User: The target is a bacterial DUF2203 domain-containing protein: MVIVVRDECRKVERVALDALNTAIAAKDSAYNERNQLIAFLARVLAGSGYTVGLGQHDPEDKEWEDDWRNIVYMELPSGQVSWHIHDSELDQFAWLPTYEKPWDGHDTPEKYRRLAKAGI

The starting design is a 78-residue minibinder: SLSRAQRSRLLSLAFKVFNDVVDLAERTNASRKRLEEFAEILIEEEARKHGLSEEEIEEVRRMAAGLLEIVVKIMGIQ

Here is the predicted structure of the unmutated complex.
Amino acid sequence: MVIVVRDECRKVERVALDALNTAIAAKDSAYNERNQLIAFLARVLAGSGYTVGLGQHDPEDKEWEDDWRNIVYMELPSGQVSWHIHDSELDQFAWLPTYEKPWDGHDTPEKYRRLAKAGI
Amino acid sequence: SLSRAQRSRLLSLAFKVFNDVVDLAERTNASRKRLEEFAEILIEEEARKHGLSEEEIEEVRRMAAGLLEIVVKIMGIQ
């Protein structure tokens, strides 16, 4: 009985490790797709005369880790939207000018409403 | 059916194509139809260059249709 239970635990452990590795790979792929979409939107909006820029989270705000403080801002006709960018991703956003306005307090649901309203 | 990794690579290819489409749209008064035709030419060239399967080409075309809607909406193209 103990040997059979240990064998089942090893099988469950292996399945869980496989699922975790699959989830990590899916997360990494989704992150790359997210960043490419953000960079594409920034390019199209900036080329059309909309304000797009790179800002930083307040360094005294401890809610965000040090390597996530950069923020891409876009001013859509429907309002401001923004995304935190990991430091490892900054090269693809380095062309953006400095964003001078503060975050306007929008949350994630409001961001998606503003994107939908702008036809994105 | 395509894996997530394959879809990610095809999406990157679609973005590459659309950098040139946006270039054309910025430099000319190209209509929506002309931008569609230009995008299709570039997709066919990338398909040959990368040896894309028919399934992969169809996926890039679906991605391109979505990107075109974004471009025409934001840039005010007819």

Where do they meet?

Model: Binder helices 1 and 3 cover a mostly helical site. Binder Phe15, Phe18, Leu67 and Val71 surround target Phe40, while binder Ile74 rests in a neighbouring hydrophobic patch. Target Glu33, Gln36 and Arg43 supply polar partners. All structures and binding effects here come from computation rather than measurement.

User: Would p.Phe18Thr be a step backward for this binder?

Model: No, it is predicted to be a large step forward, and this mutant becomes the current lead. On helix 1, the small threonine lies against target Phe40, as the phenylalanine does. A bulky ring may crowd this spot, but the contacts alone don't explain the gain.

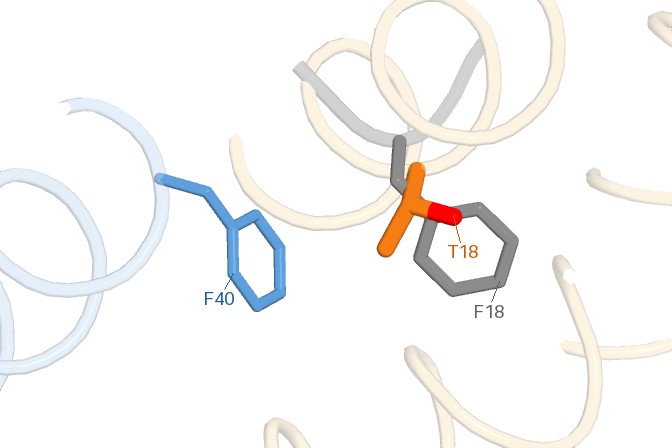
The p.Phe18Thr change beside target Phe40, with the old binder overlaid on the new pose: old side chain gray, new orange, target blue. Each close-up shows one of several predicted models, with close polar atoms joined by dashes; the text follows the consensus of the predictions, so the two can differ.

User: Summarise what p.Ser12Trp means for binding.

Model: Reduced binding is predicted. Ser12, on binder helix 1, hydrogen-bonds to target Gln36, whereas tryptophan only leans against it. The extra surface apparently cannot replace that bond.

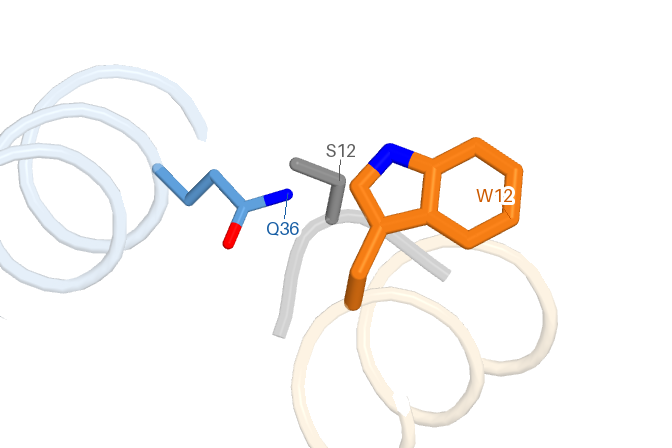
The p.Ser12Trp change beside target Gln36.

User: Does p.Leu67His improve complementarity at the interface?

Model: No, modelled binding worsens sharply. Leucine on binder helix 3 sits against target Phe40, while the more polar histidine only grazes it, probably weakening the hydrophobic centre of the interface.

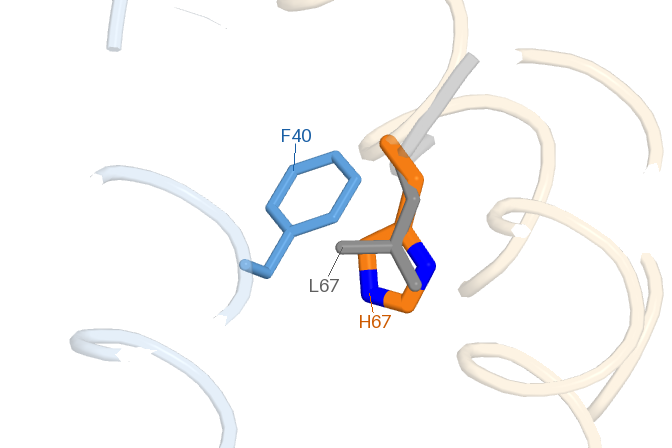
The p.Leu67His change beside target Phe40.

User: Is p.Asp23Tyr likely to reinforce the interaction?

Model: No, it is expected to undermine it. Asp23, on binder helix 1, forms a salt bridge with target Arg43. Uncharged tyrosine hardly engages that arginine, and binder Val22 loses its contact with it too.

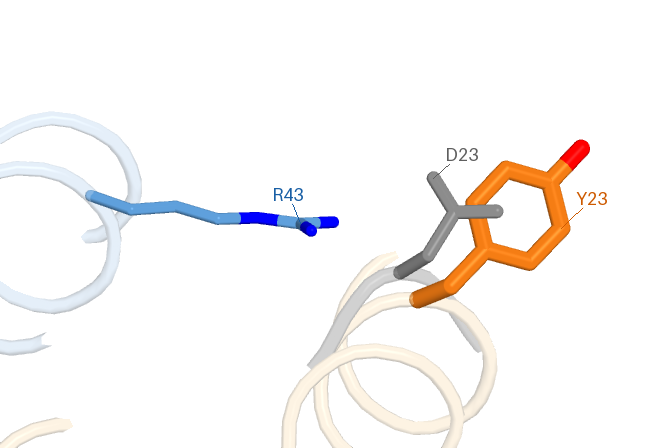
The p.Asp23Tyr change beside target Arg43.

User: Is the p.Leu67Phe mutant predicted to bind more strongly?

Model: No, it is predicted to bind far more weakly. No reliable bound arrangement emerges, so its contacts are unknown. Phenylalanine is hydrophobic too, which suggests that leucine's fit against target Phe40 also depends on size and shape.

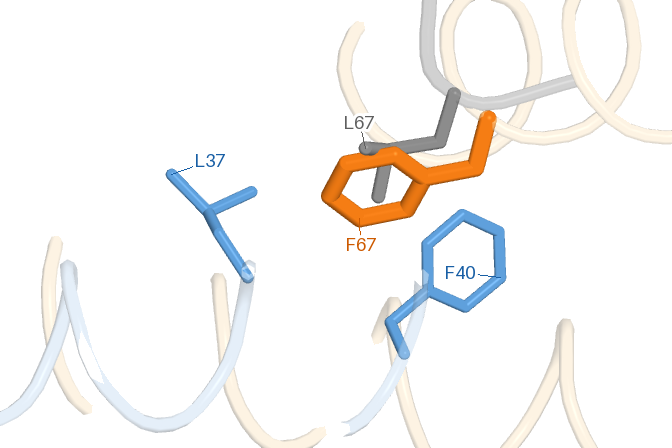
The p.Leu67Phe change with target Leu37 and Phe40.

User: Would p.Leu11Lys + p.Glu69Asn set the binder back?

Model: No, the prediction is more like standing still, so neither change is kept. On binder helix 1, Lys11 retains leucine's contact with target Glu33 and adds a salt bridge, while binder Asn19 gains a hydrogen bond to target Arg43. Position 69, on helix 3, has no lasting target contact either way. The cost of stripping water from polar groups may offset the new bonds.

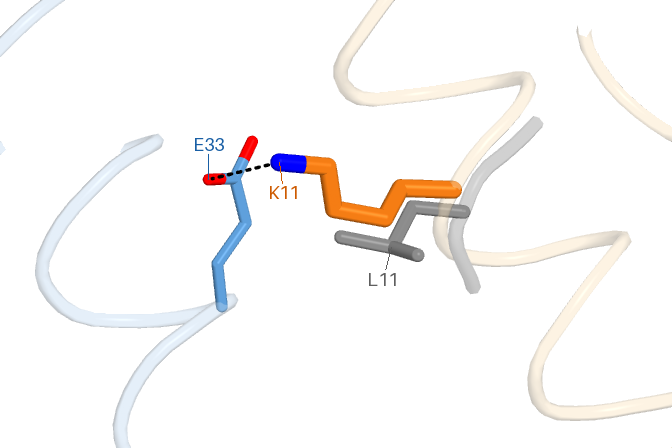
The p.Leu11Lys change beside target Glu33.

User: What is the binding consequence of p.Asp23His?

Model: Greatly reduced binding is predicted. Histidine lacks the negative charge that pairs aspartate with target Arg43. That loss plausibly contributes, though this mutant cannot be placed on the target with confidence.

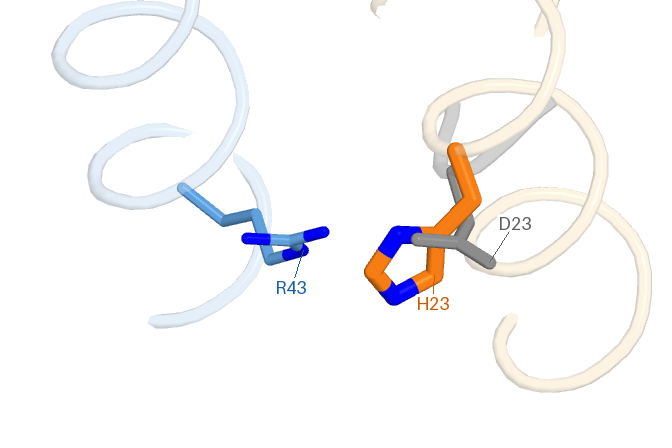
The p.Asp23His change with target Arg43.

User: Does p.Ile74Thr make the surfaces fit better?

Model: No, computed binding worsens. Isoleucine on binder helix 3 nestles among target Val44, Leu45, Tyr50 and Ile120. Threonine loses Ile120 and gains a backbone hydrogen bond with target Ser48, while binder Lys73 gains one to the backbone of target Ala118. Filling this hydrophobic patch seems to matter more than those bonds.

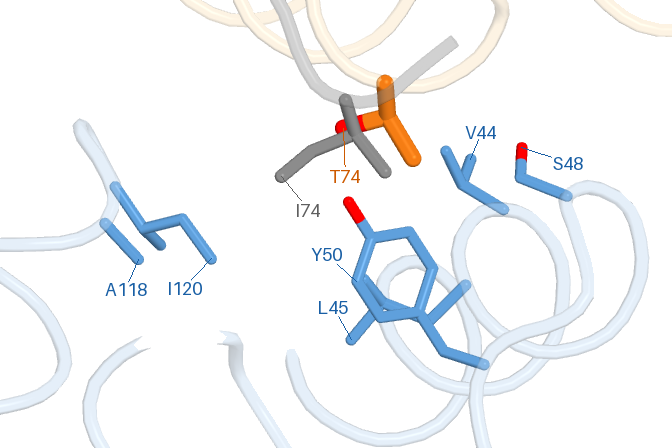
The p.Ile74Thr change among target Val44, Leu45, Ser48, Tyr50, Ala118 and Ile120.

User: Is p.Leu67Lys likely to strengthen the interaction?

Model: No, it is predicted to weaken it. Like leucine, lysine lies against target Phe40, presumably through its hydrocarbon stem. That could explain a milder loss than with histidine or phenylalanine, although it brings a charge near a nonpolar surface.

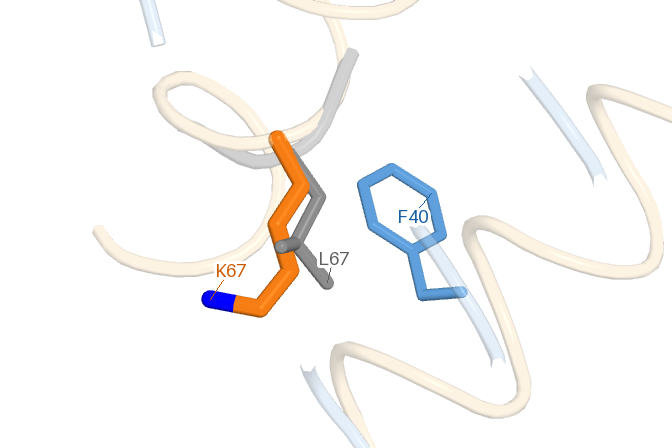
The p.Leu67Lys change beside target Phe40.

User: Should the p.Leu67Ser mutant bind more tightly?

Model: No, it is expected to bind far more weakly. Its position on the target is uncertain, but serine is probably too short and polar to replace leucine against target Phe40.

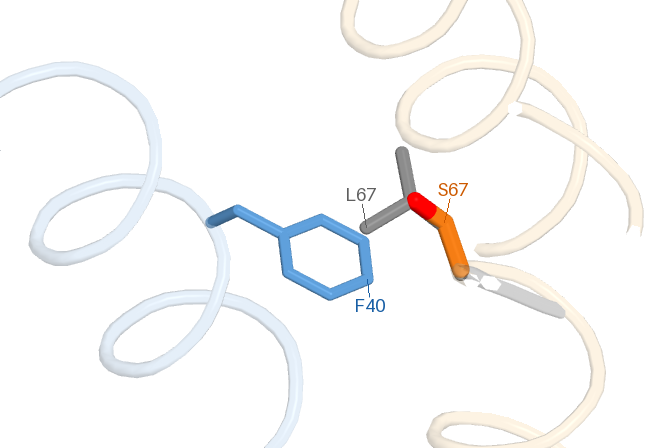
The p.Leu67Ser mutant overlaid on the earlier design's pose, with target Phe40.

User: Would p.Asp23Gly + p.Ile70Leu be a step backward?

Model: Yes, predicted binding worsens, so neither change is kept. Binder Gly23 loses the salt bridge to target Arg43, although binder Asn19 gains a backbone hydrogen bond with it. On binder helix 3, Leu70 keeps target Ile120 but loses Phe40, and binder Ile74 parts from target Tyr50. Either change could be responsible.

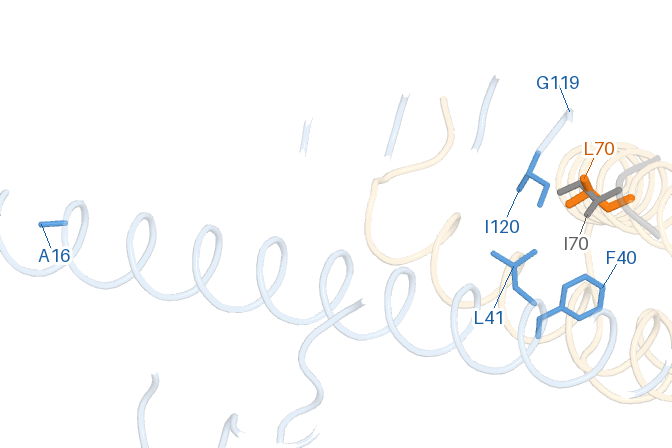
The p.Ile70Leu change with target Ala16, Phe40, Leu41, Gly119 and Ile120.

User: Sum up the effect of p.Phe15Leu + p.Gly66Ala on binding.

Model: Enhanced binding is predicted, and both changes join p.Phe18Thr in the current lead. On binder helix 1, Leu15 keeps phenylalanine's contacts with target Gln36 and Phe40 but gives up Leu37. Binder Leu11 now reaches that leucine, and binder Ser8 meets target Glu33. Position 66 makes no consistent target contact before or after, though alanine may steady helix 3. Neither change can be credited alone.

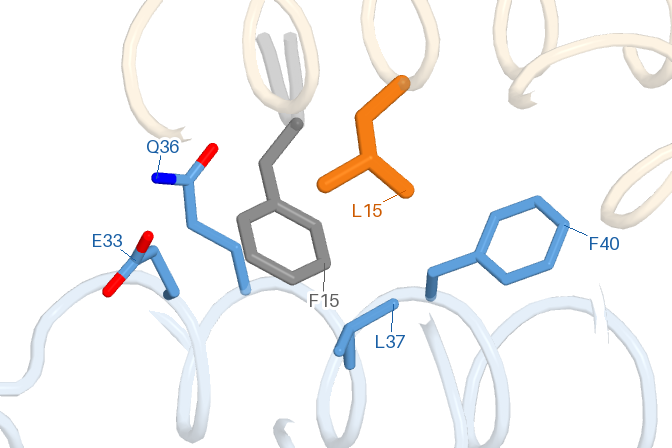
The p.Phe15Leu change with target Glu33, Gln36, Leu37 and Phe40.

User: Does p.Met75Lys improve complementarity with the target?

Model: Yes, modelled binding improves, so this change enters the current lead. Methionine on binder helix 3 only brushes target Val44 and Ser48. Lysine hydrogen-bonds to Ser48, and binder Val22 gains contact with target Phe40. A long hydrogen-bond donor seems to suit this polar spot.

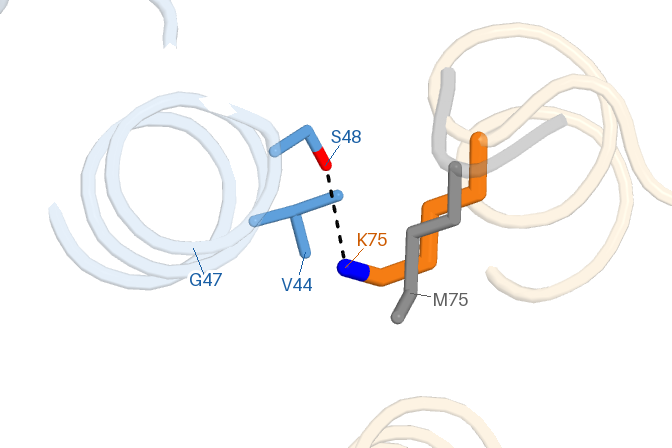
The p.Met75Lys change with target Val44, Gly47 and Ser48.

User: Is the interaction likely to be reinforced by p.Val22Ala + p.Leu67Met?

Model: No, it is expected to be greatly undermined. Val22, on binder helix 1, rests against target Phe40 and Arg43, whereas alanine only skims Arg43 and Val44. Binder Asn19 also loses its hydrogen bond to Arg43. Binder Met67 still meets Phe40, perhaps fitting less well, but the two effects cannot be separated.

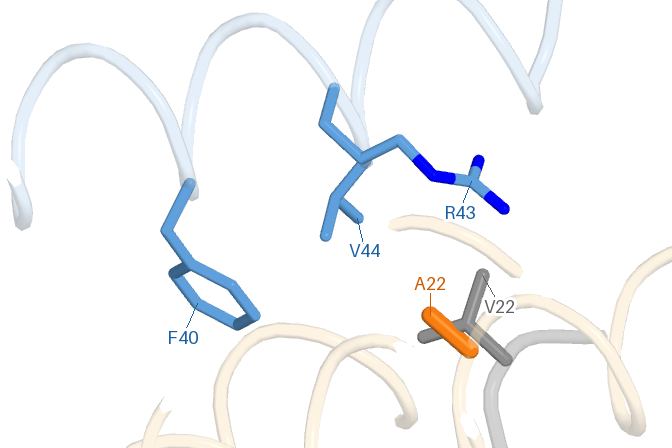
The p.Val22Ala change with target Phe40, Arg43 and Val44.

User: Is the p.Ala66Arg mutant predicted to bind more strongly?

Model: No, predicted binding is comparable, and alanine remains. From binder helix 3, arginine just reaches target Gly119 and Ile120 where alanine has no lasting contact, apparently too lightly to matter.

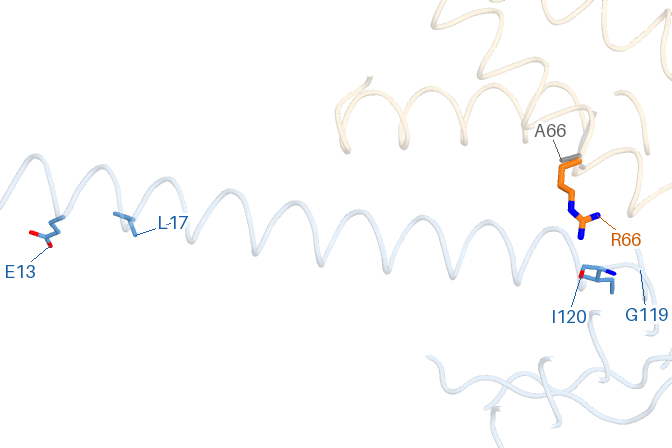
The p.Ala66Arg change with target Glu13, Leu17, Gly119 and Ile120.

User: Would p.Leu15Lys + p.Ile74Val set the binder back?

Model: Yes, computed binding worsens sharply, and neither change is kept. Binder Lys15 retains target Phe40 but loses Gln36, and the shorter binder Val74 loses target Ile120. Binder Ser8's hydrogen bond to target Glu33 gives way to a backbone one. A charge beside Phe40 and a less well filled hydrophobic patch could both contribute, but neither change is isolated.

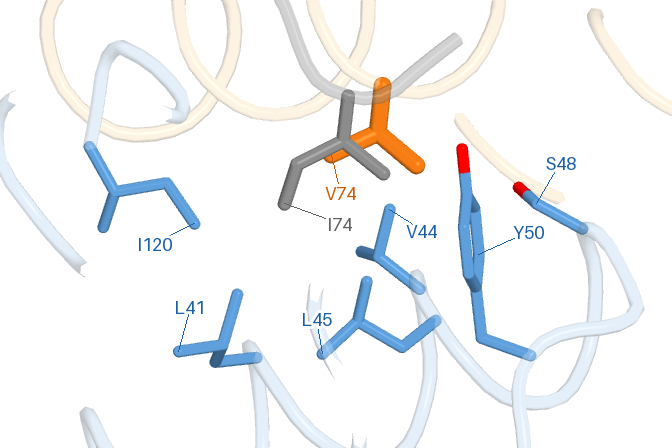
The p.Ile74Val change among target Leu41, Val44, Leu45, Ser48, Tyr50 and Ile120.

User: Summarise the binding consequence of p.Arg4Lys + p.Asn19Thr.

Model: Essentially unaltered binding is predicted, and the current lead stands. On binder helix 1, either residue at position 4 only grazes the target around Ser29 and Glu33. Binder Thr19 trades a hydrogen bond to target Arg43 for faint contact with Phe40, and binder Val22 loses Arg43. Meanwhile, binder Glu26 meets target Gly47 and binder Lys75 hydrogen-bonds to that glycine's backbone, so gains and losses may cancel.

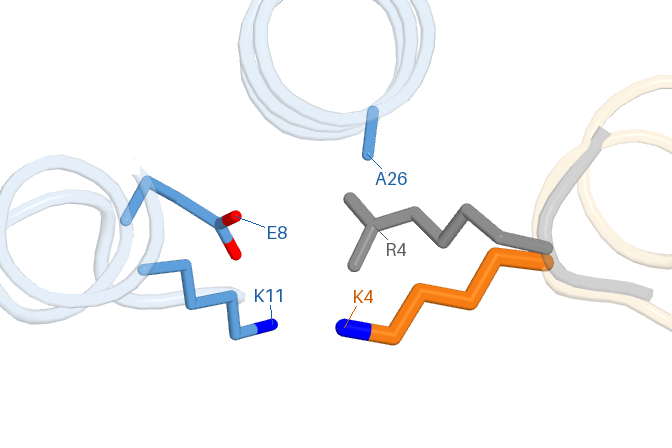
The p.Arg4Lys change, with the old binder overlaid on the new pose, near target Glu8, Lys11 and Ala26.

User: Which design is best overall?

Model: The one carrying p.Phe15Leu + p.Phe18Thr + p.Gly66Ala + p.Met75Lys, predicted to bind far better than the start: SLSRAQRSRLLSLALKVTNDVVDLAERTNASRKRLEEFAEILIEEEARKHGLSEEEIEEVRRMAAALLEIVVKIKGIQ

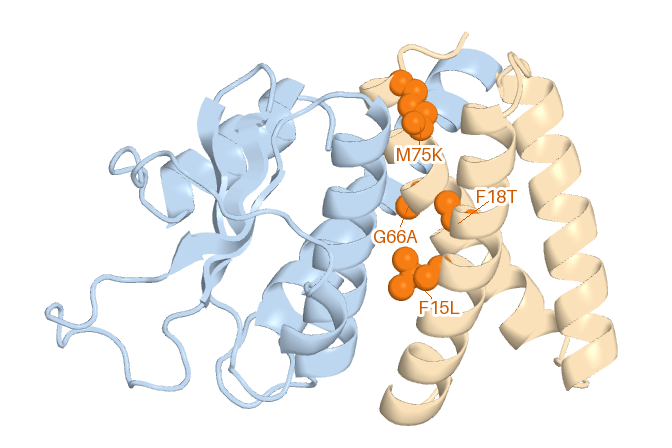
The final complex, with the target pale blue, the binder pale orange and the changed side chains as orange spheres.

User: What does this target want from a binder?

Model: The predictions favor modestly sized side chains around target Phe40: binder Leu15, Thr18, Val22, Leu67 and Val71. Threonine does far better than phenylalanine at 18, and leucine beats every single replacement tried at 67. Binder Ile74 supplies the hydrophobic bulk for target Val44, Leu45, Tyr50 and Ile120.

Around that centre, they favor matched polar partners: binder Asp23, Glu26 and Asn19 for target Arg43, and hydrogen bonds from binder Ser8, Ser12 and Lys75 to target Glu33, Gln36 and Ser48, respectively.

They argue against rings or polar residues at binder position 67, tryptophan at 12, threonine at 74 and removing the negative charge at 23. Extra polar bonds alone do not ensure better predicted binding.